# An antibody against the surface of CutA

The surface this antibody Fv covers is mostly helical, edged by strands, loops and the target's C-terminal tail, and it mixes charged side chains with aromatic ones. The target is the divalent cation tolerance protein CutA from the DPANN group. All structures and outcomes here are computed predictions, and none comes from an assay.

Target sequence: MILIYIPCKDRKEAKSIGKELVSRKLIACANMFPIESIYEWKGNITDDKEIVLLCKTRDGYYNDVARTVKKMHSYEVPAIIKIKADVNKKYGDWIYKETFR

Starting design: VH: DVQLQESGPSLVKPSQTLSLTCSVTGDSFTRFHWSWIRKFPGNRLEYMGYVLSDGDAYYNPSLKSRISITRDTSKNQYYLDLNSVTTEDTATYYCANRGLQYWGQGTLVTVSA VL: DIVLTQSPATLSVTPGNSVSLSCRASQSIDENLHWYQQKSHESPRLLIKATSIRNSGIPSRFSGSGSGTDFTLSINSVETEDFGMYFCQQDQSETITFGGGTKLEIK

This is the structural model for those sequences.
Amino acid sequence: MILIYIPCKDRKEAKSIGKELVSRKLIACANMFPIESIYEWKGNITDDKEIVLLCKTRDGYYNDVARTVKKMHSYEVPAIIKIKADVNKKYGDWIYKETFR
Amino acid sequence: DVQLQESGPSLVKPSQTLSLTCSVTGDSFTRFHWSWIRKFPGNRLEYMGYVLSDGDAYYNPSLKSRISITRDTSKNQYYLDLNSVTTEDTATYYCANRGLQYWGQGTLVTVSA
Amino acid sequence: DIVLTQSPATLSVTPGNSVSLSCRASQSIDENLHWYQQKSHESPRLLIKATSIRNSGIPSRFSGSGSGTDFTLSINSVETEDFGMYFCQQDQSETITFGGGTKLEIK
Repeated sequence: MILIYIPCKDRKEAKSIGKELVSRKLIACANMFPIESIYEWKGNITDDKEIVLLCKTRDGYYNDVARTVKKMHSYEVPAIIKIKADVNKKYGDWIYKETFR
Repeated sequence: DVQLQESGPSLVKPSQTLSLTCSVTGDSFTRFHWSWIRKFPGNRLEYMGYVLSDGDAYYNPSLKSRISITRDTSKNQYYLDLNSVTTEDTATYYCANRGLQYWGQGTLVTVSA
Repeated sequence: DIVLTQSPATLSVTPGNSVSLSCRASQSIDENLHWYQQKSHESPRLLIKATSIRNSGIPSRFSGSGSGTDFTLSINSVETEDFGMYFCQQDQSETITFGGGTKLEIK
């Protein structure tokens, strides 16, 4: 299985994207949690707050998720990060069933 | 359950475009992703590509310059167009959902002068 | 592309005996390996999904095992309706591929 890590500008955006991905059976589920982000922008160290959308899906679905997210995301270049993961068998079977479309 | 039915010509001349239609019944068309698969003489299966409910498509790189997969949600249909065919494109063509659980009966397309 | 190699190409068996069909992947595909049966003049029929999960309506004499690169379809007590072609398929990658098939025929 894979996780897909997607920072969003706010909770409304994260919920909208998460619901769309679940509705299309491109992900089995998503978790959302707040983060603090630190990065350099235009010569300044920036401290931002974001909401992460953490998706759970099948290995072969990354590109479909990424294309969908790019159409919906407010950022010009959103981070859409694939993380390969091992999972307990029964939970993995459930992810497979939810994305077998 | 979902039922799929291929339709289109059984004979196509070399250099022409092979065009097939898949008609879908029995469940909501927009709740699935749709694919085309072909079986060559000699039992070799090739996955050709799929189309998502929003119209985004994936194509097998071996066909990418020649293939188009599109859909019409108002008609519950999706389509295969394969350009510039040769005799090597002679195969049985199947429509199926992306999960490859529901298949059409298949249609033999012969490419011959 | 991920290459799936099926062996043997042809398997002759007397009904009532058990058989095992092999599928080997060119790289790890975890459990993303599926098995299909295709009889003459029919479309493929999904037997086993995700290595070991029988599809709805598939008899319990069919079972799948393996992981990573080596996978097996087992048919206990082969019946006359089981003769035909068997294919493995992977969807670990976006480029879905099939094995070359194993023909199961009467001995």

Binder residues carry HC (heavy chain) or LC (light chain), numbered sequentially along each chain; unprefixed residues belong to the target. Each mutant is built on and compared with the template, the best design so far.

## The heavy-chain loops and their light-chain neighbors

Could HC Y50F with HC L52P give the binder a tighter hold? No, the predicted hold is far looser. In the template, both CDR-H2 residues rest against D64, and the tyrosine hydrogen-bonds to it. The mutant has no reliable modelled placement. Phenylalanine lacks the bonding hydroxyl and proline may distort the loop, so either could be responsible.

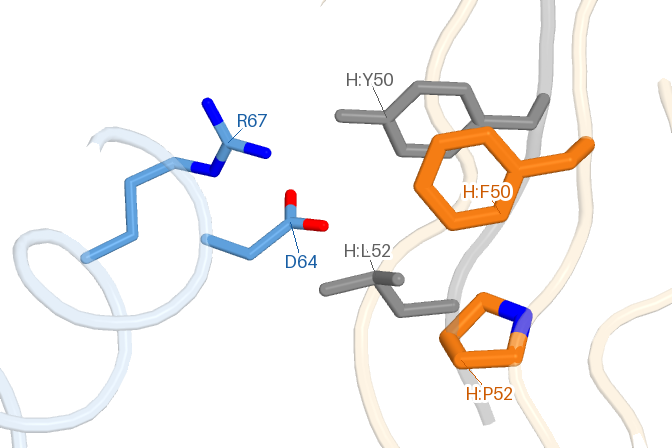
HC Y50F and HC L52P near D64 and R67, with old side chains gray, new ones orange and target residues blue. Only one of the repeated predictions is pictured each time, with dashes for its possible hydrogen bonds; only those that persist from model to model count as bonds in the text.

Is a mutant with HC F32N, HC N97T, HC R98N and LC D91A worth synthesizing for tighter binding? No, it is predicted to bind far worse. HC F32 and HC N97 originally lie against R101, while HC R98 forms a salt bridge with D64 and LC D91 with R58. The mutant cannot be placed with confidence, plausibly because neutral replacements cannot make those bridges.

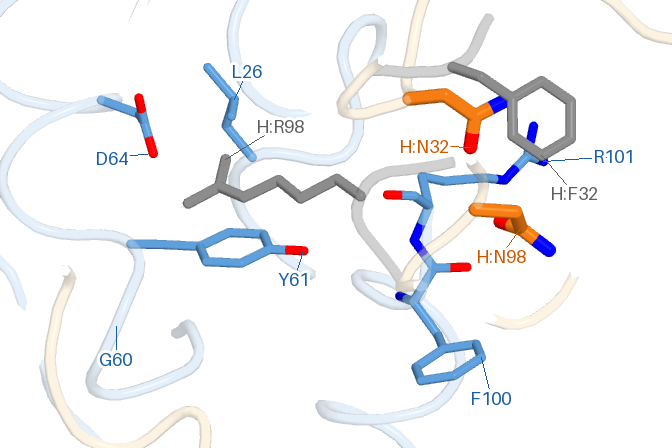
HC R98N and HC F32N laid onto the template's pose, near Y61, D64 and R101.

Assume HC R31F, HC N97R and LC D30T are introduced: is binding predicted to drop? Yes, steeply, and no dependable pose emerges. Two like-charge pairings disappear, but threonine cannot keep the salt bridge from LC D30 to K84, and HC R97 may bring a new positive charge up against R101.

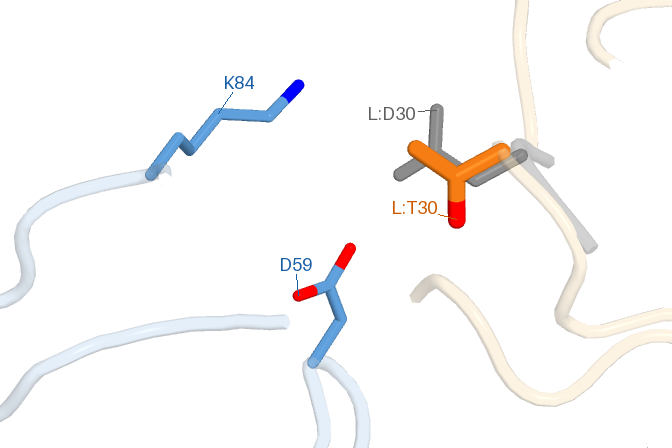
LC D30T beside D59 and K84.

What verdict describes the predicted effect of HC G99D with LC E31R on binding? Improvement. HC G99, in CDR-H3, offers only a backbone hydrogen bond to R101. Aspartate keeps it, bridges to R58, hydrogen-bonds to Y61 and nestles against F100 and R101. In CDR-L1, arginine replaces a glutamate with no lasting contact, pairing with D93 and lying on Y96. Both complement nearby charges, so either may contribute. This mutant becomes the template.

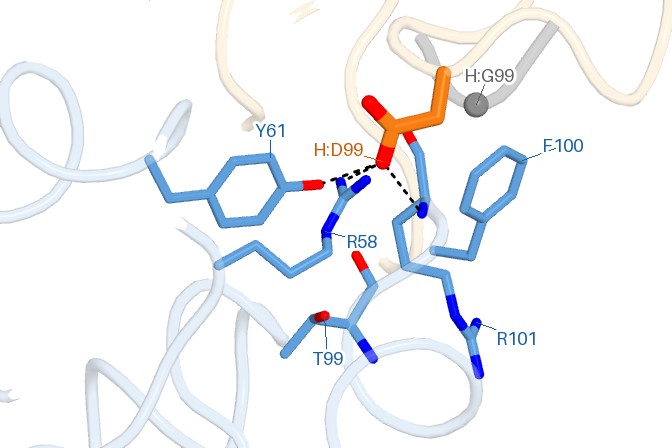
HC G99D among R58, Y61, F100 and R101.

## The rim, from R67 to D93

Could HC Y58N with LC R31K tighten the hold? No, a looser hold is predicted. HC position 58 only grazes R67 with either side chain. Lysine preserves the charge of LC R31 yet loses its contacts with D93 and Y96, suggesting that arginine's reach and flat guanidinium group matter here.

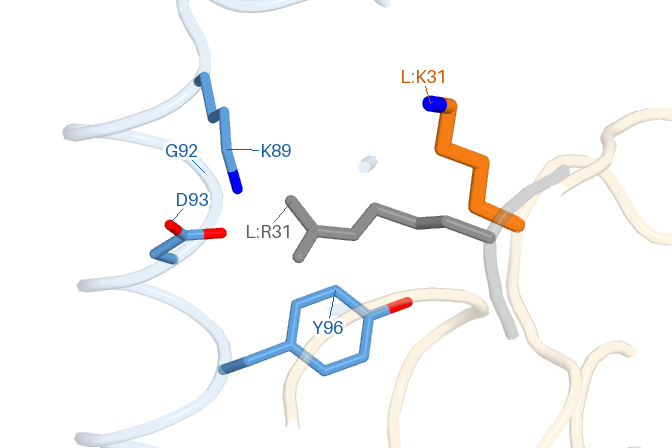
LC R31K near K89, D93 and Y96.

Is it worth making the mutant with HC F32R, HC D56Y, HC Q101E and LC I53P? No, predicted binding is much weaker. HC R32 hardly meets R101, perhaps repelled by its charge. HC Y56 touches R67 but gives up aspartate's salt bridge, and LC P53 largely withdraws from D93. HC E101 still rests on F100.

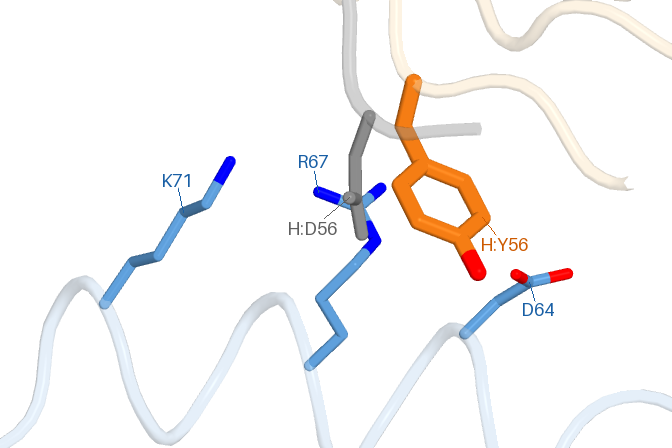
HC D56Y beside D64, R67 and K71.

## The light-chain loops and the patch around R58

Suppose the light chain takes LC R31Y, LC S52T, LC Q92S and LC E94D: does predicted binding drop? Yes, it falls. LC Y31 loses the contacts with D93 and Y96, and LC S92 only brushes D59. The shorter LC D94 keeps a hydrogen bond to N63 but no longer bridges to R67. A new hydrogen bond from LC T52 to K89 apparently cannot compensate.

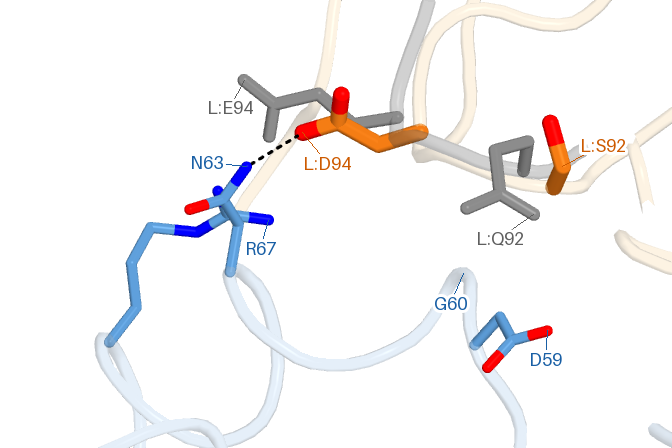
LC E94D and LC Q92S near D59, G60, N63 and R67.

What is predicted for binding with HC F32L, LC D91N and LC S93G? Decline, and a large one. HC L32 still meets R101, and LC S93 had little contact to lose. The clearest change is in CDR-L3, where neutral LC N91 forfeits the salt bridge to R58, a likely though unisolated cause.

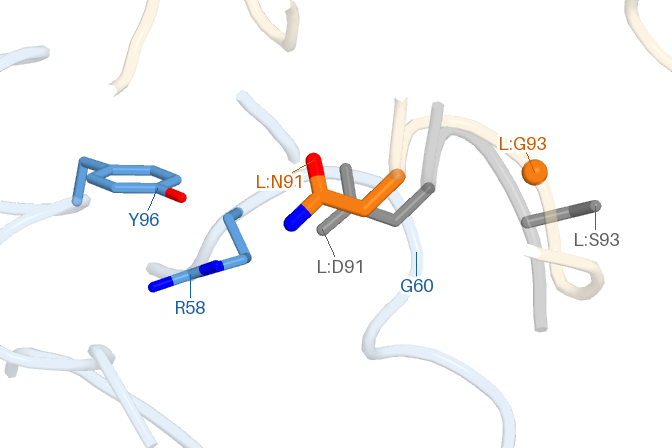
LC D91N and LC S93G near R58, G60 and Y96.

Could LC N32E, LC T51I, LC S52D and LC I53L strengthen the grip? Yes, the modelled hold is tighter. LC N32 touched D59 and hydrogen-bonded to Y96; the longer glutamate bridges to R58 and bonds to the backbone of D59 and G60. In CDR-L2, LC D52 turns a glancing contact with K89 into a salt bridge. LC L53 stays on D93, and LC I51 makes no lasting contact. The added charge pairs probably explain the gain, and all four mutations enter the template.

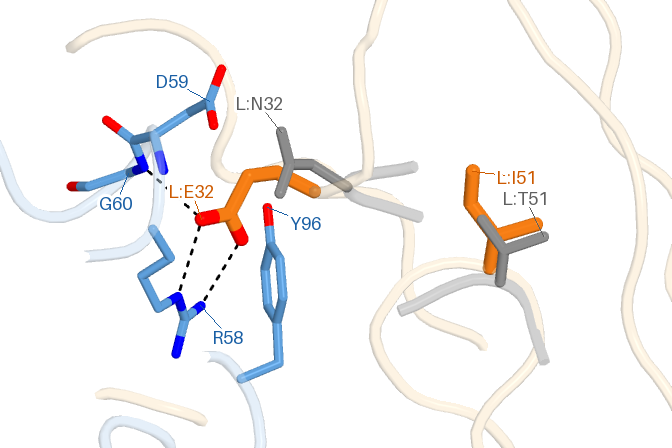
LC N32E and LC T51I, shown with R58, D59, G60 and Y96.

## Across both chains, from R24 to the C-terminal tail

Does HC D56P with LC L53W merit synthesis? No, it is expected to bind far more weakly. Tryptophan extends leucine's contact with D93 to Y96 and K97. However, proline removes the salt bridge from HC D56 to K71, and HC D54 loses its own bridge to that lysine. The extra surface may not repay these losses, or the bulky ring may itself fit poorly.

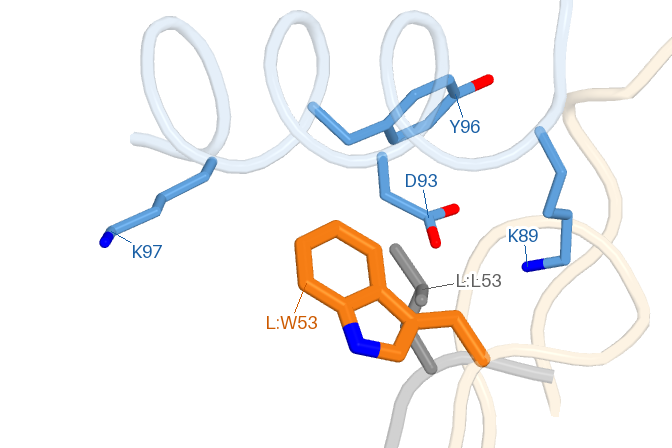
LC L53W near K89, D93, Y96 and K97.

With HC F32D, HC D99F, LC K49I and LC E94N, is binding predicted to fall? Yes, it weakens. HC D32 trades contact with R101 for a salt bridge to K25, LC N94 gains a hydrogen bond to N63, and framework residue LC I49 stays on F100. HC F99 also touches F100 but loses aspartate's bonds to R58, Y61 and R101. Despite its aromatic neighbors, this site seems to prefer a carboxylate.

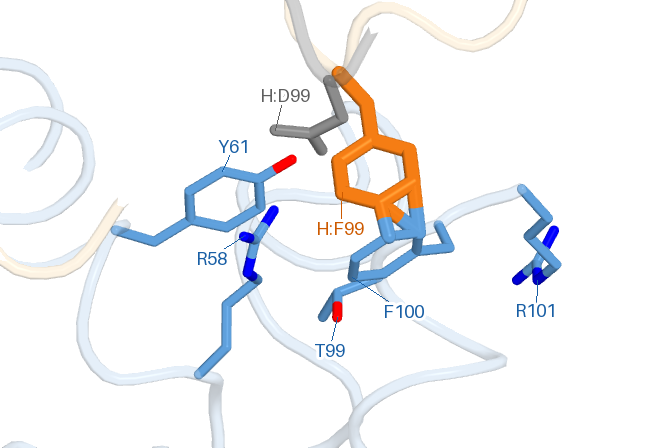
HC D99F among R58, Y61, F100 and R101.

Which word sums up predicted binding after HC Y58S, LC D30E and LC T95P? Improvement. The longer LC E30 exchanges a backbone hydrogen bond with M1 for a salt bridge to K84, and nearby LC E32 gains a hydrogen bond to Y96. HC S58 still just skims R67, and LC position 95 stays clear of the target, so the contacts reveal no role for either. All three mutations are carried forward.

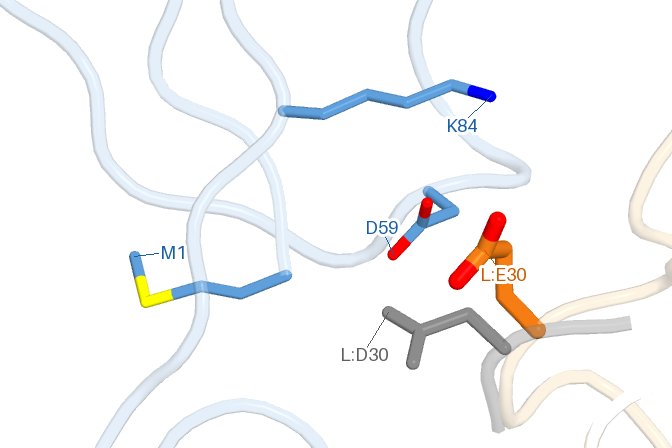
LC D30E with M1, D59 and K84.

Could HC R31N, LC E30D, LC E32N and LC L53I tighten the hold? No, it is predicted to loosen. HC N31 sheds a like-charge pairing while keeping its backbone bond to R101, and LC I53 remains on D93. But LC D30 loses the bridge to K84, and LC N32 retains only the bond to Y96. This supports the value of the two glutamates without separating them.

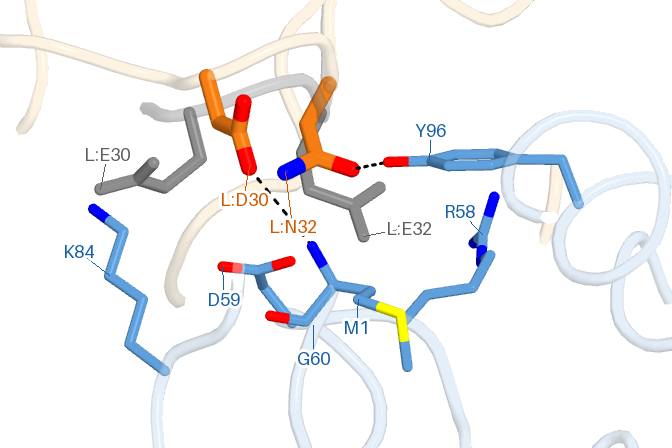
LC E32N and LC E30D near R58, D59, K84 and Y96.

Is HC F32D with LC R31P worth making for tighter binding? No, the prediction is far worse. HC D32 now forms a salt bridge with R101, but HC D99 loses some of its contact with that residue. LC P31 touches D59 and abandons arginine's partners K89, D93 and Y96. That loss, or proline's constraint on the loop, may outweigh the new bridge.

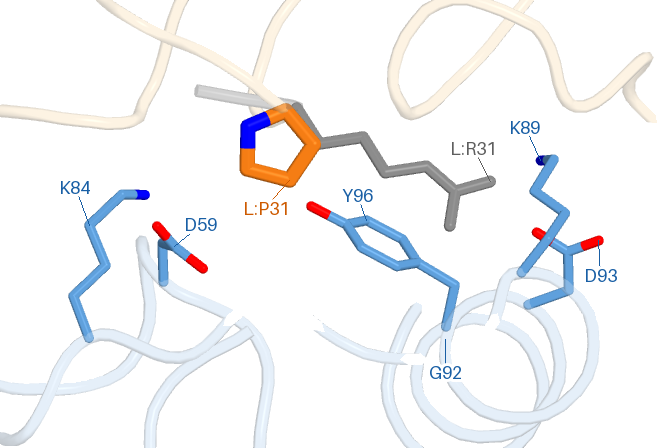
LC R31P near D59, K89, D93 and Y96.

Assume HC R31K, HC L52I, HC D54N and HC R98Y are introduced: is binding predicted to drop? Yes, it declines. HC K31 loses the backbone bond to R101, and HC I52 only grazes D64. HC N54 gives up salt bridges to R24 and K71, while HC Y98 stays on Y61 but cannot bridge to D64. The missing charge pairs are the likeliest explanation.

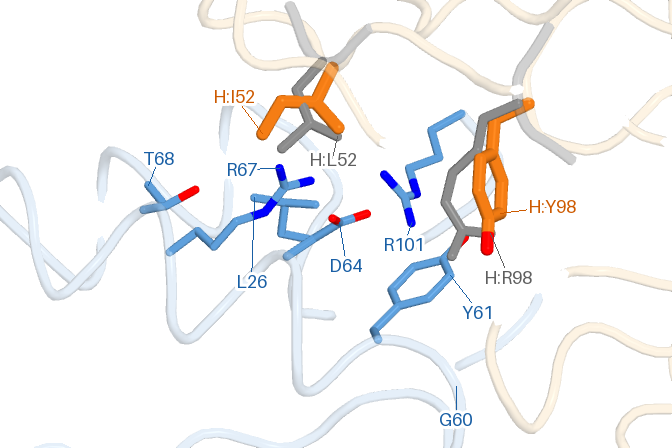
HC R98Y and HC L52I near Y61, D64, R67 and R101.

## The whole interface

The best design carries HC Y58S and HC G99D, with LC D30E, LC E31R, LC N32E, LC T51I, LC S52D, LC I53L and LC T95P. It is predicted to bind far better than the start, with a confidently modelled interface.

Final design: VH: DVQLQESGPSLVKPSQTLSLTCSVTGDSFTRFHWSWIRKFPGNRLEYMGYVLSDGDASYNPSLKSRISITRDTSKNQYYLDLNSVTTEDTATYYCANRDLQYWGQGTLVTVSA VL: DIVLTQSPATLSVTPGNSVSLSCRASQSIERELHWYQQKSHESPRLLIKAIDLRNSGIPSRFSGSGSGTDFTLSINSVETEDFGMYFCQQDQSEPITFGGGTKLEIK

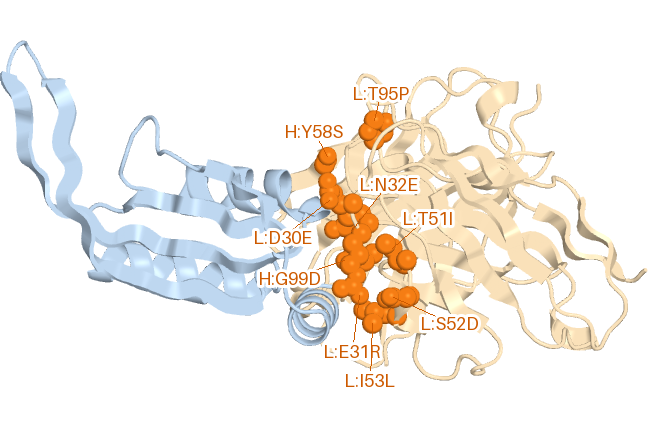
The final complex, with the target pale blue, the binder pale orange and side chains that differ from the start as orange spheres.

Because the mutations come in groups, individual preferences remain inferences. The predictions favor carboxylates facing the target's basic residues: HC D99, LC E32 and LC D91 around R58; HC D54 and HC D56 toward R24, R67 and K71; LC E30 at K84; and LC D52 at K89. They favor arginine facing its acids, with HC R98 at D64 and LC R31 at D93, where it also lies on Y96. They also favor keeping HC F32 against R101 and the HC Y50 hydroxyl on D64.

The changes they disfavor are neutralizing or shortening these charged side chains, trading them for aromatic bulk, and placing proline at loop positions that touch the target.